A lone tyrosine sits among the many lysines at this site on the target, an RloB family protein from Staphylococcaceae. The starting design, a 77-residue minibinder, laid two helices against that largely positive surface. Every structure and outcome described here was computed, and no affinity was measured.

Target sequence: MPRNREPKGKKINRKTTIYCEGYTEKHYLMMLKNKYKKSNIKIDIKSMHKSCCELVKKAENTEKTKSSDRVYIIFDKDSHQALEIGNAIKDANKNDFTVIYSNNSFELWLLSHFNPITGPINNNDLNRKLEKELNVSNWKKYKNEKFKNIETQLVDKVTIAYDNIKAHQAEKKDVNYNGNNINIINKNPYTNIHMWIKEIYNVDVL

Starting binder: MSRKERQKLKRELLAEIKAIKRALDKIDREADKIFLKLLAAGVDKDEAGRLREQFNDAMEPINHVVDQMRSEVESLN

Predicted complex (target, then binder):
Amino acid sequence: MPRNREPKGKKINRKTTIYCEGYTEKHYLMMLKNKYKKSNIKIDIKSMHKSCCELVKKAENTEKTKSSDRVYIIFDKDSHQALEIGNAIKDANKNDFTVIYSNNSFELWLLSHFNPITGPINNNDLNRKLEKELNVSNWKKYKNEKFKNIETQLVDKVTIAYDNIKAHQAEKKDVNYNGNNINIINKNPYTNIHMWIKEIYNVDVL
Amino acid sequence: MSRKERQKLKRELLAEIKAIKRALDKIDREADKIFLKLLAAGVDKDEAGRLREQFNDAMEPINHVVDQMRSEVESLN
Repeated sequence: MPRNREPKGKKINRKTTIYCEGYTEKHYLMMLKNKYKKSNIKIDIKSMHKSCCELVKKAENTEKTKSSDRVYIIFDKDSHQALEIGNAIKDANKNDFTVIYSNNSFELWLLSHFNPITGPINNNDLNRKLEKELNVSNWKKYKNEKFKNIETQLVDKVTIAYDNIKAHQAEKKDVNYNGNNINIINKNPYTNIHMWIKEIYNVDVL
Repeated sequence: MSRKERQKLKRELLAEIKAIKRALDKIDREADKIFLKLLAAGVDKDEAGRLREQFNDAMEPINHVVDQMRSEVESLN
């Protein structure tokens, strides 16, 4: 899209669109958008209730009219096979989309706001630990409805999450450049969100 | 109701919710085909984009409620 709204000495504004699965990711990303406001960066966050290859395809189709300057696709390993995830990354790369991937789920990043995660962890244990840290009784039910109630417990801990993942995650390689490597895709715990979050929000400090 | 009967009901309700999700995904795919055909027919990109955005905005709360239904069923003991 042309950038025609600037005053004299007009600059081109960058438009970023983030496609994610559901409301948990959307609300978290909106919280950060409000925290890190920038006058020349436009961030639009779309929850599509799709994952993996279906999310990438939906983003590809939507971008034919939206024409964003930067596109990020956020999805989880969940029950997807490594080959399926590798194909989604390949399709995303063909479109110049960047994949933000978490094994086993986005809740890994949420939990890292409170604790380092030093070994493999399944979704039941992630949910249980989050319930304890957030003082909520059923994360699966809570996450779909009441995310706003926990924003204050997370918003000032983004640097802690970044440092916990950077210091304790064994795999240092970005899945975007290693989508054919099933060993990286299958790593648990793994997220690459810390590798991209500063660029997404155009900040030096979280 | 026995524990076995409750688990059977829970599994059946989850299967019915999954069928609703598949139907919603099909509706979404068919709508995307229409928007792509509108572009190919020369409809203005901004007009097609606005219609697609309106459709996506309408679908989002429906998918959210279906996710809430699944969460309620998963919470059954």

## Round 1: positions 53 and 74

With Glu53 to Gln and Glu74 to Asp, the binder was expected to bind less tightly than the starting design, the first incumbent. On its second helix, Glu53 traded a salt bridge with target Lys46 for a hydrogen bond, while Asp74 lost a marginal contact with target Lys140. The lost charge pairing seemed the likelier cost.

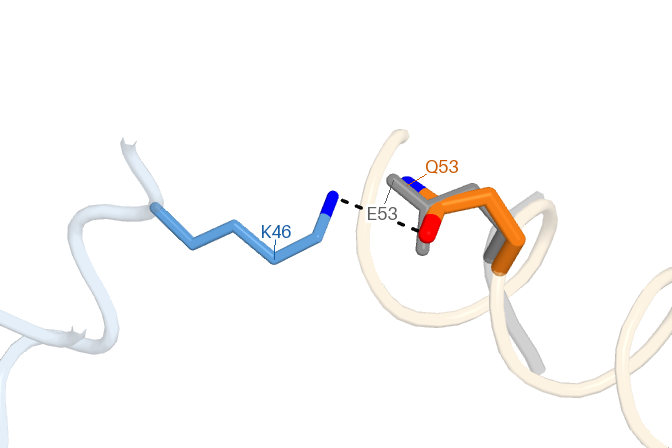
Glu53 to Gln beside target Lys46, with the old side chain gray, the new one orange and target residues blue. Throughout, dashed lines are the polar contacts of just the one model drawn; only those that persist from model to model count as bonds in the text.

## Round 2: positions 25 and 36

Asp25 to Glu with Leu36 to His, both on the first helix, produced looser predicted binding. The longer acid lost the salt bridge to target Lys50 yet stayed near the like-charged target Glu54. Histidine only grazed target Lys64, where leucine had packed. Either loss could have mattered.

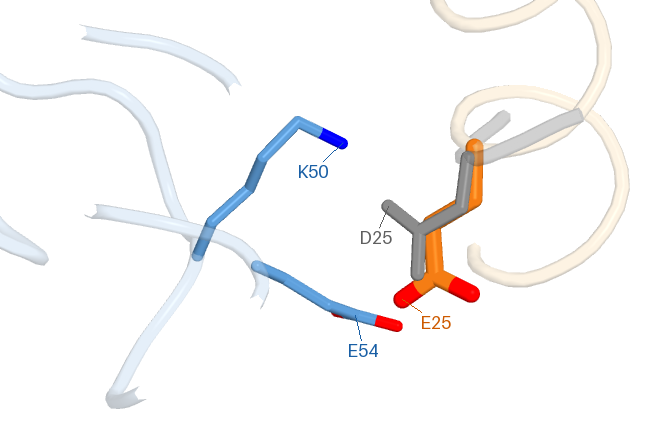
Asp25 to Glu near target Lys50 and Glu54.

## Round 3: positions 53 and 75

Modeling suggested that, upon Glu53 to His and Ser75 to Thr, the binder lost affinity. His53 rested against target Lys66 instead of pairing with Lys46, and Thr75 dropped serine's hydrogen bond to target Asn138. Binder Asp57 picked up a salt bridge to Lys46, apparently without making up the difference.

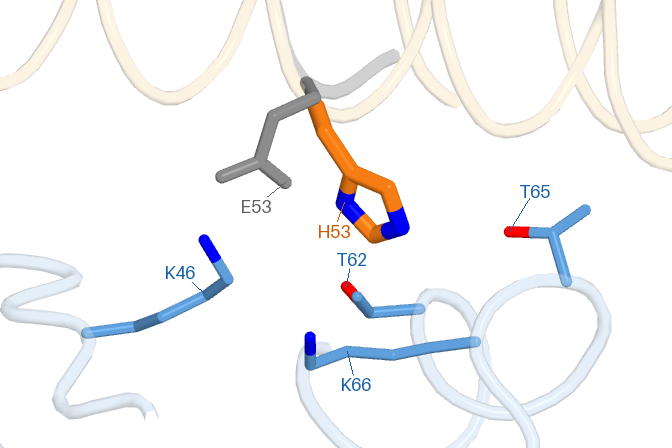
Glu53 to His among target Lys46, Thr62, Thr65 and Lys66.

## Round 4: positions 32 and 72

For the variant combining Asp32 to His and Glu72 to Tyr, predicted affinity fell steeply. Asp32 had paired with target Lys58, and Glu72 with target Lys141. With both acids replaced by rings, the binder could not be placed reliably, leaving no new contacts to interpret.

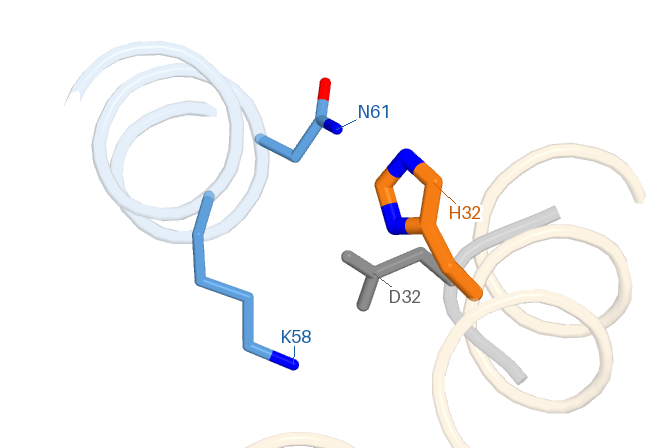
Asp32 to His near target Lys58 and Asn61.

## Round 5: positions 45 and 52

Following Lys45 to Met and Arg52 to Lys, predicted binding was reduced. Methionine still lay against target Thr65 but lost the hydrogen bond to Ser67. Lys52 gave up arginine's hydrogen bond to the target's Asn61 backbone and brought its charge near Lys58, a plausible repulsion. Binder Ser75 also let go of target Asn138.

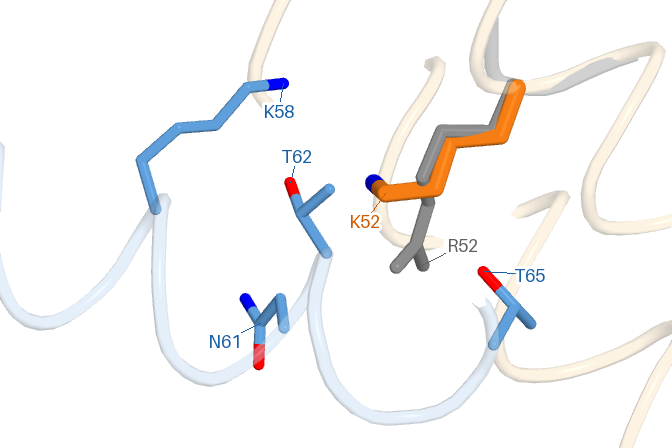
Arg52 to Lys among target Lys58, Asn61, Thr62 and Thr65.

## Round 6: position 48

With Ala48 to Val, the binder was expected to bind more tightly. Alanine, on the second helix, had made no stable contact, whereas valine reached target Thr65, and binder Arg52 gained a hydrogen bond to the same threonine. The branched side chain probably filled a small gap without sacrificing any polar partner. This variant became the incumbent.

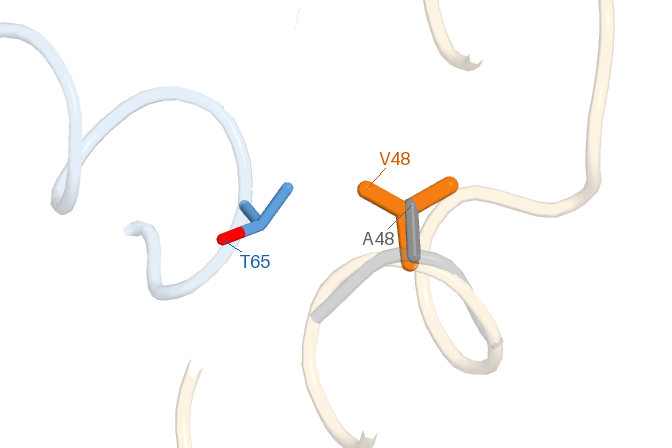
Ala48 to Val beside target Thr65.

## Round 7: position 68

Gln68 to Arg produced predicted binding roughly equivalent to the incumbent's. Both side chains lay against target Glu145, and the added positive charge formed no salt bridge, which may explain the indifference. The swap was not kept.

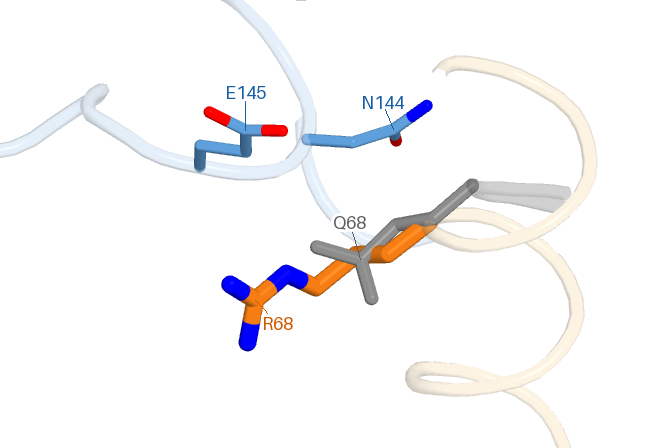
Gln68 to Arg near target Asn144 and Glu145.

## Round 8: position 67

Modeling suggested that, upon Asp67 to Phe, the binder retained about the same affinity. Aspartate had only brushed target His49 and Asn144, while the ring settled against Asn144. Burying a little of this polar surface seemed to offer no advantage, and Asp67 stayed.

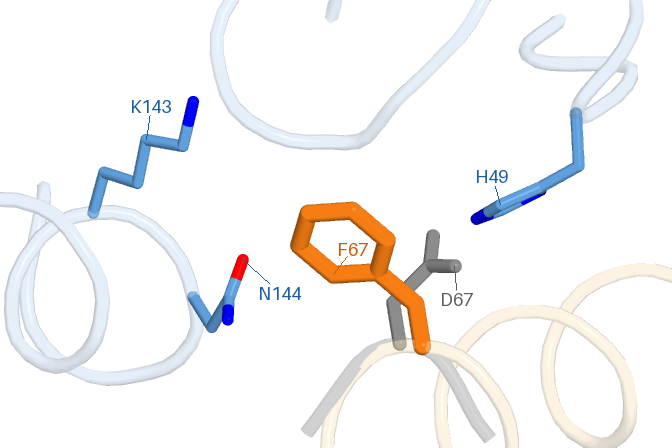
Asp67 to Phe near target His49, Lys143 and Asn144.

## Round 9: position 53

For the Glu53 to Gln variant, predicted affinity fell. In the incumbent, the glutamate bridged target Lys46 and Lys66; glutamine managed only a hydrogen bond to Lys46. Tested alone, this nearly shape-preserving swap pointed to the negative charge itself as the useful feature.

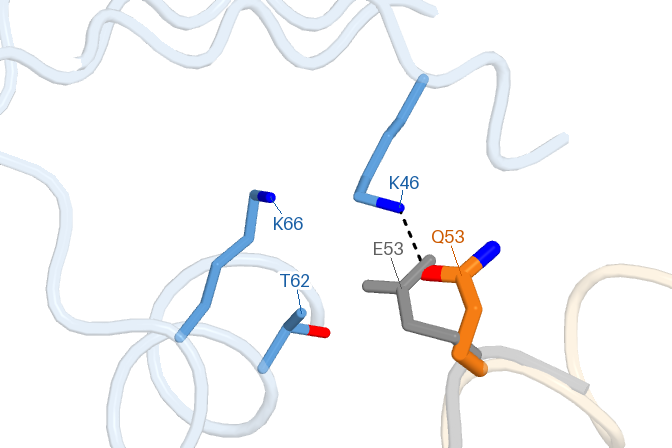
Glu53 to Gln among target Lys46, Thr62 and Lys66.

## Round 10: position 60

Following Glu60 to Ala, predicted binding was reduced. From the second helix, the glutamate had packed against target Tyr23, paired with Lys26 and hydrogen-bonded to Ser47. Alanine merely skimmed Tyr23 and His49, presumably lacking both the reach and the chemistry for this spot.

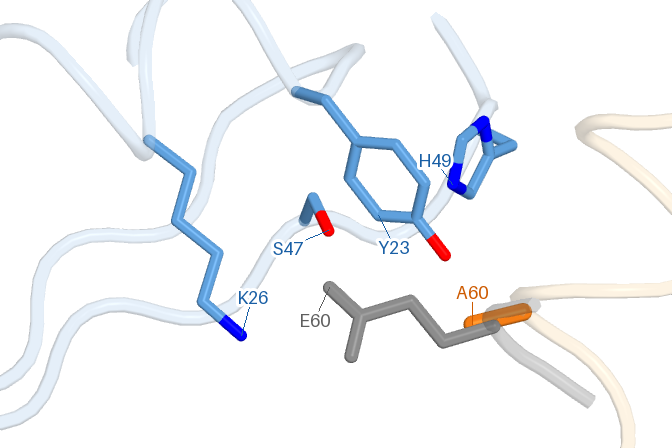
Glu60 to Ala among target Tyr23, Lys26, Ser47 and His49.

## Round 11: position 28

With Asp28 to Trp, the binder was expected to bind less tightly. The aspartate had bridged target Lys50 and Lys58, whereas the indole leaned on Met48 and Lys58. Binder Asp32 and Asn56 also lost their polar links to Lys58. Although Asp32 found target Asn61 and binder Asp25 packed against Lys50, the new contacts apparently could not replace the network around Lys58.

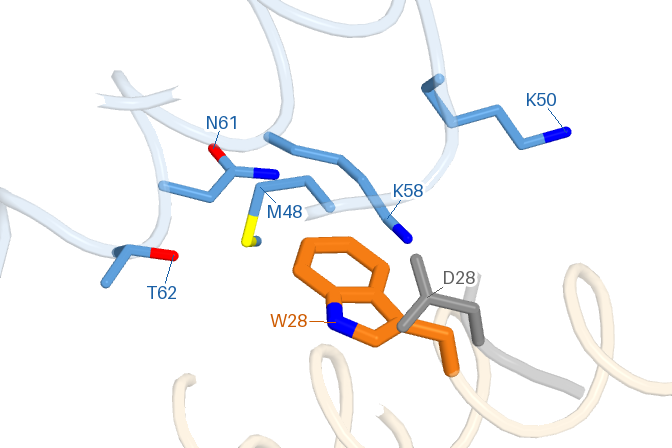
Asp28 to Trp near target Met48, Lys50 and Lys58.

## Round 12: positions 68 and 75

Gln68 to Arg with Ser75 to Ala produced essentially equivalent predicted binding, so the incumbent stood. Arg68 now sat only loosely by target Asn144 and Glu145, and Ala75 lost the hydrogen bond to target Asn138. Since the arginine alone had been neutral, that bond looked dispensable.

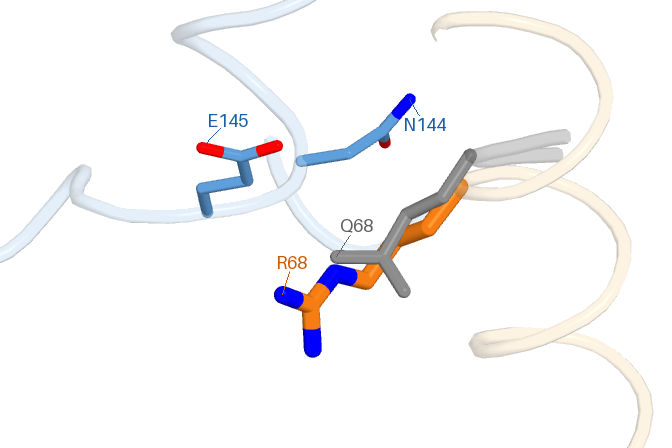
Gln68 to Arg beside target Asn144 and Glu145.

## Round 13: position 60

Modeling suggested that, upon Glu60 to Leu, the binder lost a great deal of affinity. Leucine made only glancing contact with target Tyr23, Lys26, Ser47 and His49, with no salt bridge or hydrogen bond. It fared worse than alanine, perhaps because hydrophobic bulk obstructed polar groups that it could not satisfy.

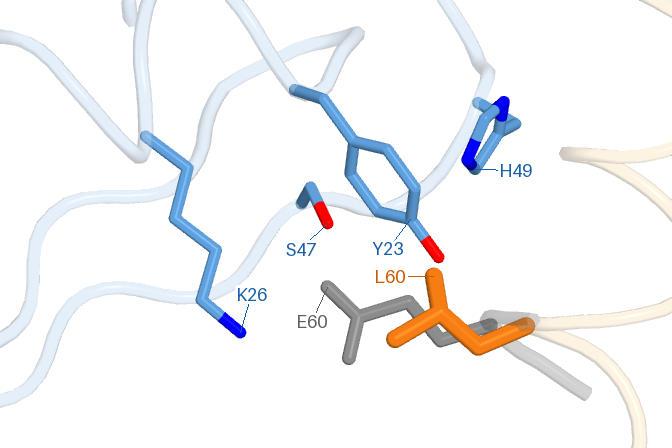
Glu60 to Leu among target Tyr23, Lys26, Ser47 and His49.

## Round 14: position 72

For the Glu72 to Asp variant, predicted affinity stayed about level, and the swap was left behind. The shorter acid lost the salt bridge to target Lys141 but also escaped the like charge of target Glu145. The effects may have cancelled, or neither counted for much.

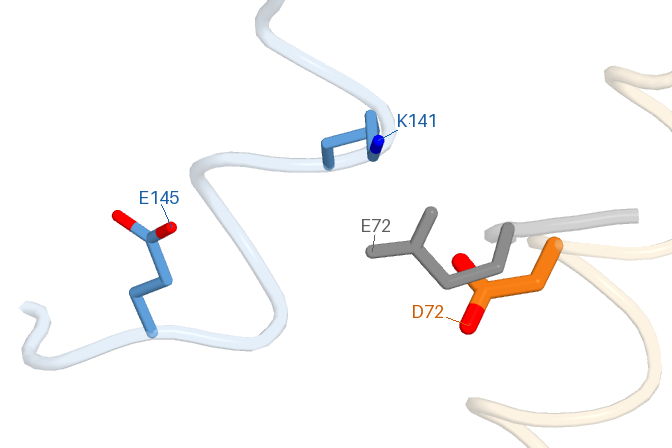
Glu72 to Asp near target Lys141 and Glu145.

## Round 15: positions 32 and 67

Following Asp32 to Tyr and Asp67 to Tyr, predicted binding was sharply reduced. No dependable complex emerged. Position 67 had already tolerated a ring, so suspicion fell on losing Asp32's salt bridge and packing with target Lys58, as in round 4, though neither round isolated that swap.

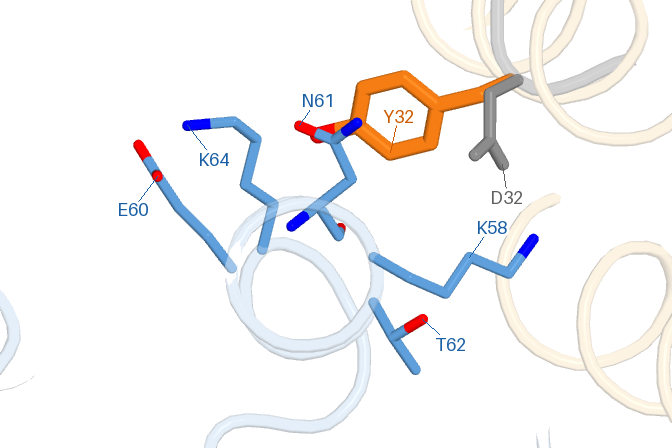
Asp32 to Tyr, laid onto the earlier design's pose, near target Lys58, Asn61, Thr62 and Lys64.

## Round 16: positions 45 and 60

With Lys45 to Asn and Glu60 to Leu, the binder was expected to bind far less tightly. Its placement was too uncertain to show what became of Lys45's contacts with target Thr65 and Ser67. Leu60 alone had caused a large drop, so the asparagine could not be judged.

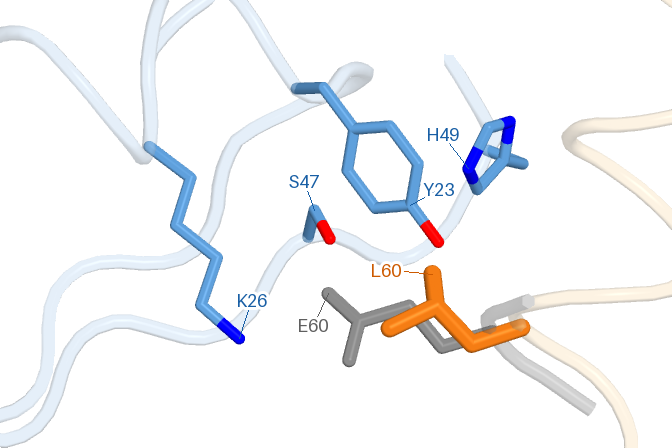
Glu60 to Leu near target Tyr23, Lys26, Ser47 and His49.

## Round 17: positions 53 and 71

Glu53 to Leu with Ser71 to Gln produced looser predicted binding. Leucine gave up the salt bridges to target Lys46 and Lys66, consistent with earlier swaps there. Gln71 lost serine's packing against target Lys141 and its hydrogen bond to Asn144, perhaps being too long for that close approach.

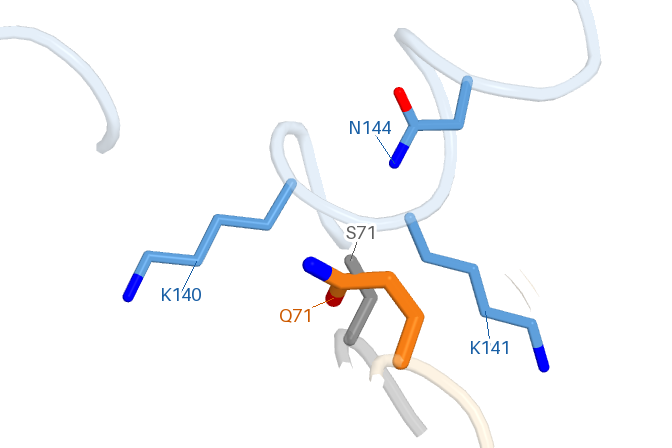
Ser71 to Gln among target Lys140, Lys141 and Asn144.

## Round 18: positions 52 and 72

Modeling suggested that, upon Arg52 to His and Glu72 to His, the binder gained affinity, making this the new incumbent. His52 kept the hydrogen bond to target Thr65 while releasing Asn61 and Thr62, and binder Asp32 and Leu36 moved onto Asn61. His72 gave up the Lys141 salt bridge but hydrogen-bonded to target Glu145, previously a like-charged neighbor. Largely neutral histidines may have eased repulsion at both places, though neither swap was tested alone.

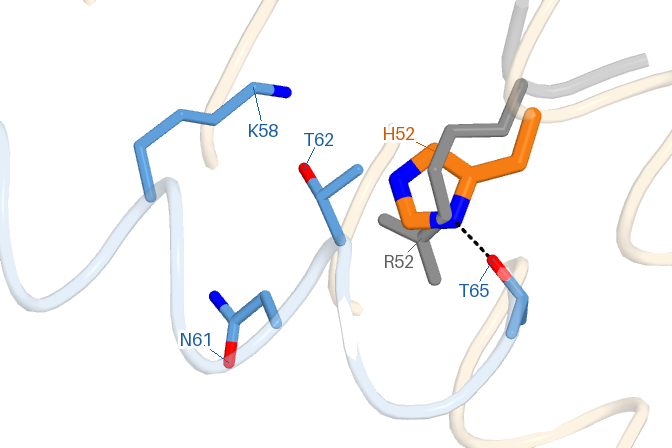
Arg52 to His among target Lys58, Asn61, Thr62 and Thr65.

## What this target wants

The best design came from round 18 and carried Ala48 to Val, Arg52 to His and Glu72 to His. It was predicted to bind far better than the start, with a confidently modeled interface.

Final binder: MSRKERQKLKRELLAEIKAIKRALDKIDREADKIFLKLLAAGVDKDEVGRLHEQFNDAMEPINHVVDQMRSHVESLN

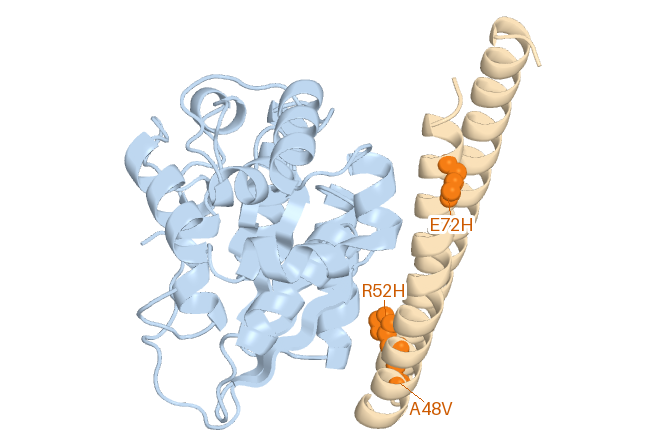
The final complex, with the target pale blue, the binder pale orange and side chains that differ from the start as orange spheres.

The predictions favored acids facing the target's central lysines. Single swaps supported binder Glu60 at target Tyr23, Lys26 and Ser47, Glu53 at Lys46 and Lys66, and Asp28 at Lys50 and Lys58. Paired swaps also argued for Asp32 at Lys58 and, more tentatively, for retaining binder Asp25, Leu36, Lys45 and Ser71.

Near target Thr65, the models preferred valine to alanine at binder position 48, although its direct contact was no longer evident in the final complex. Histidines able to hydrogen-bond were favored as a pair at 52 and 72. Binder positions 67, 68 and 75 appeared more forgiving. Above all, the predictions argued against replacing the central acids with neutral or bulky hydrophobic side chains, even where those offered new packing.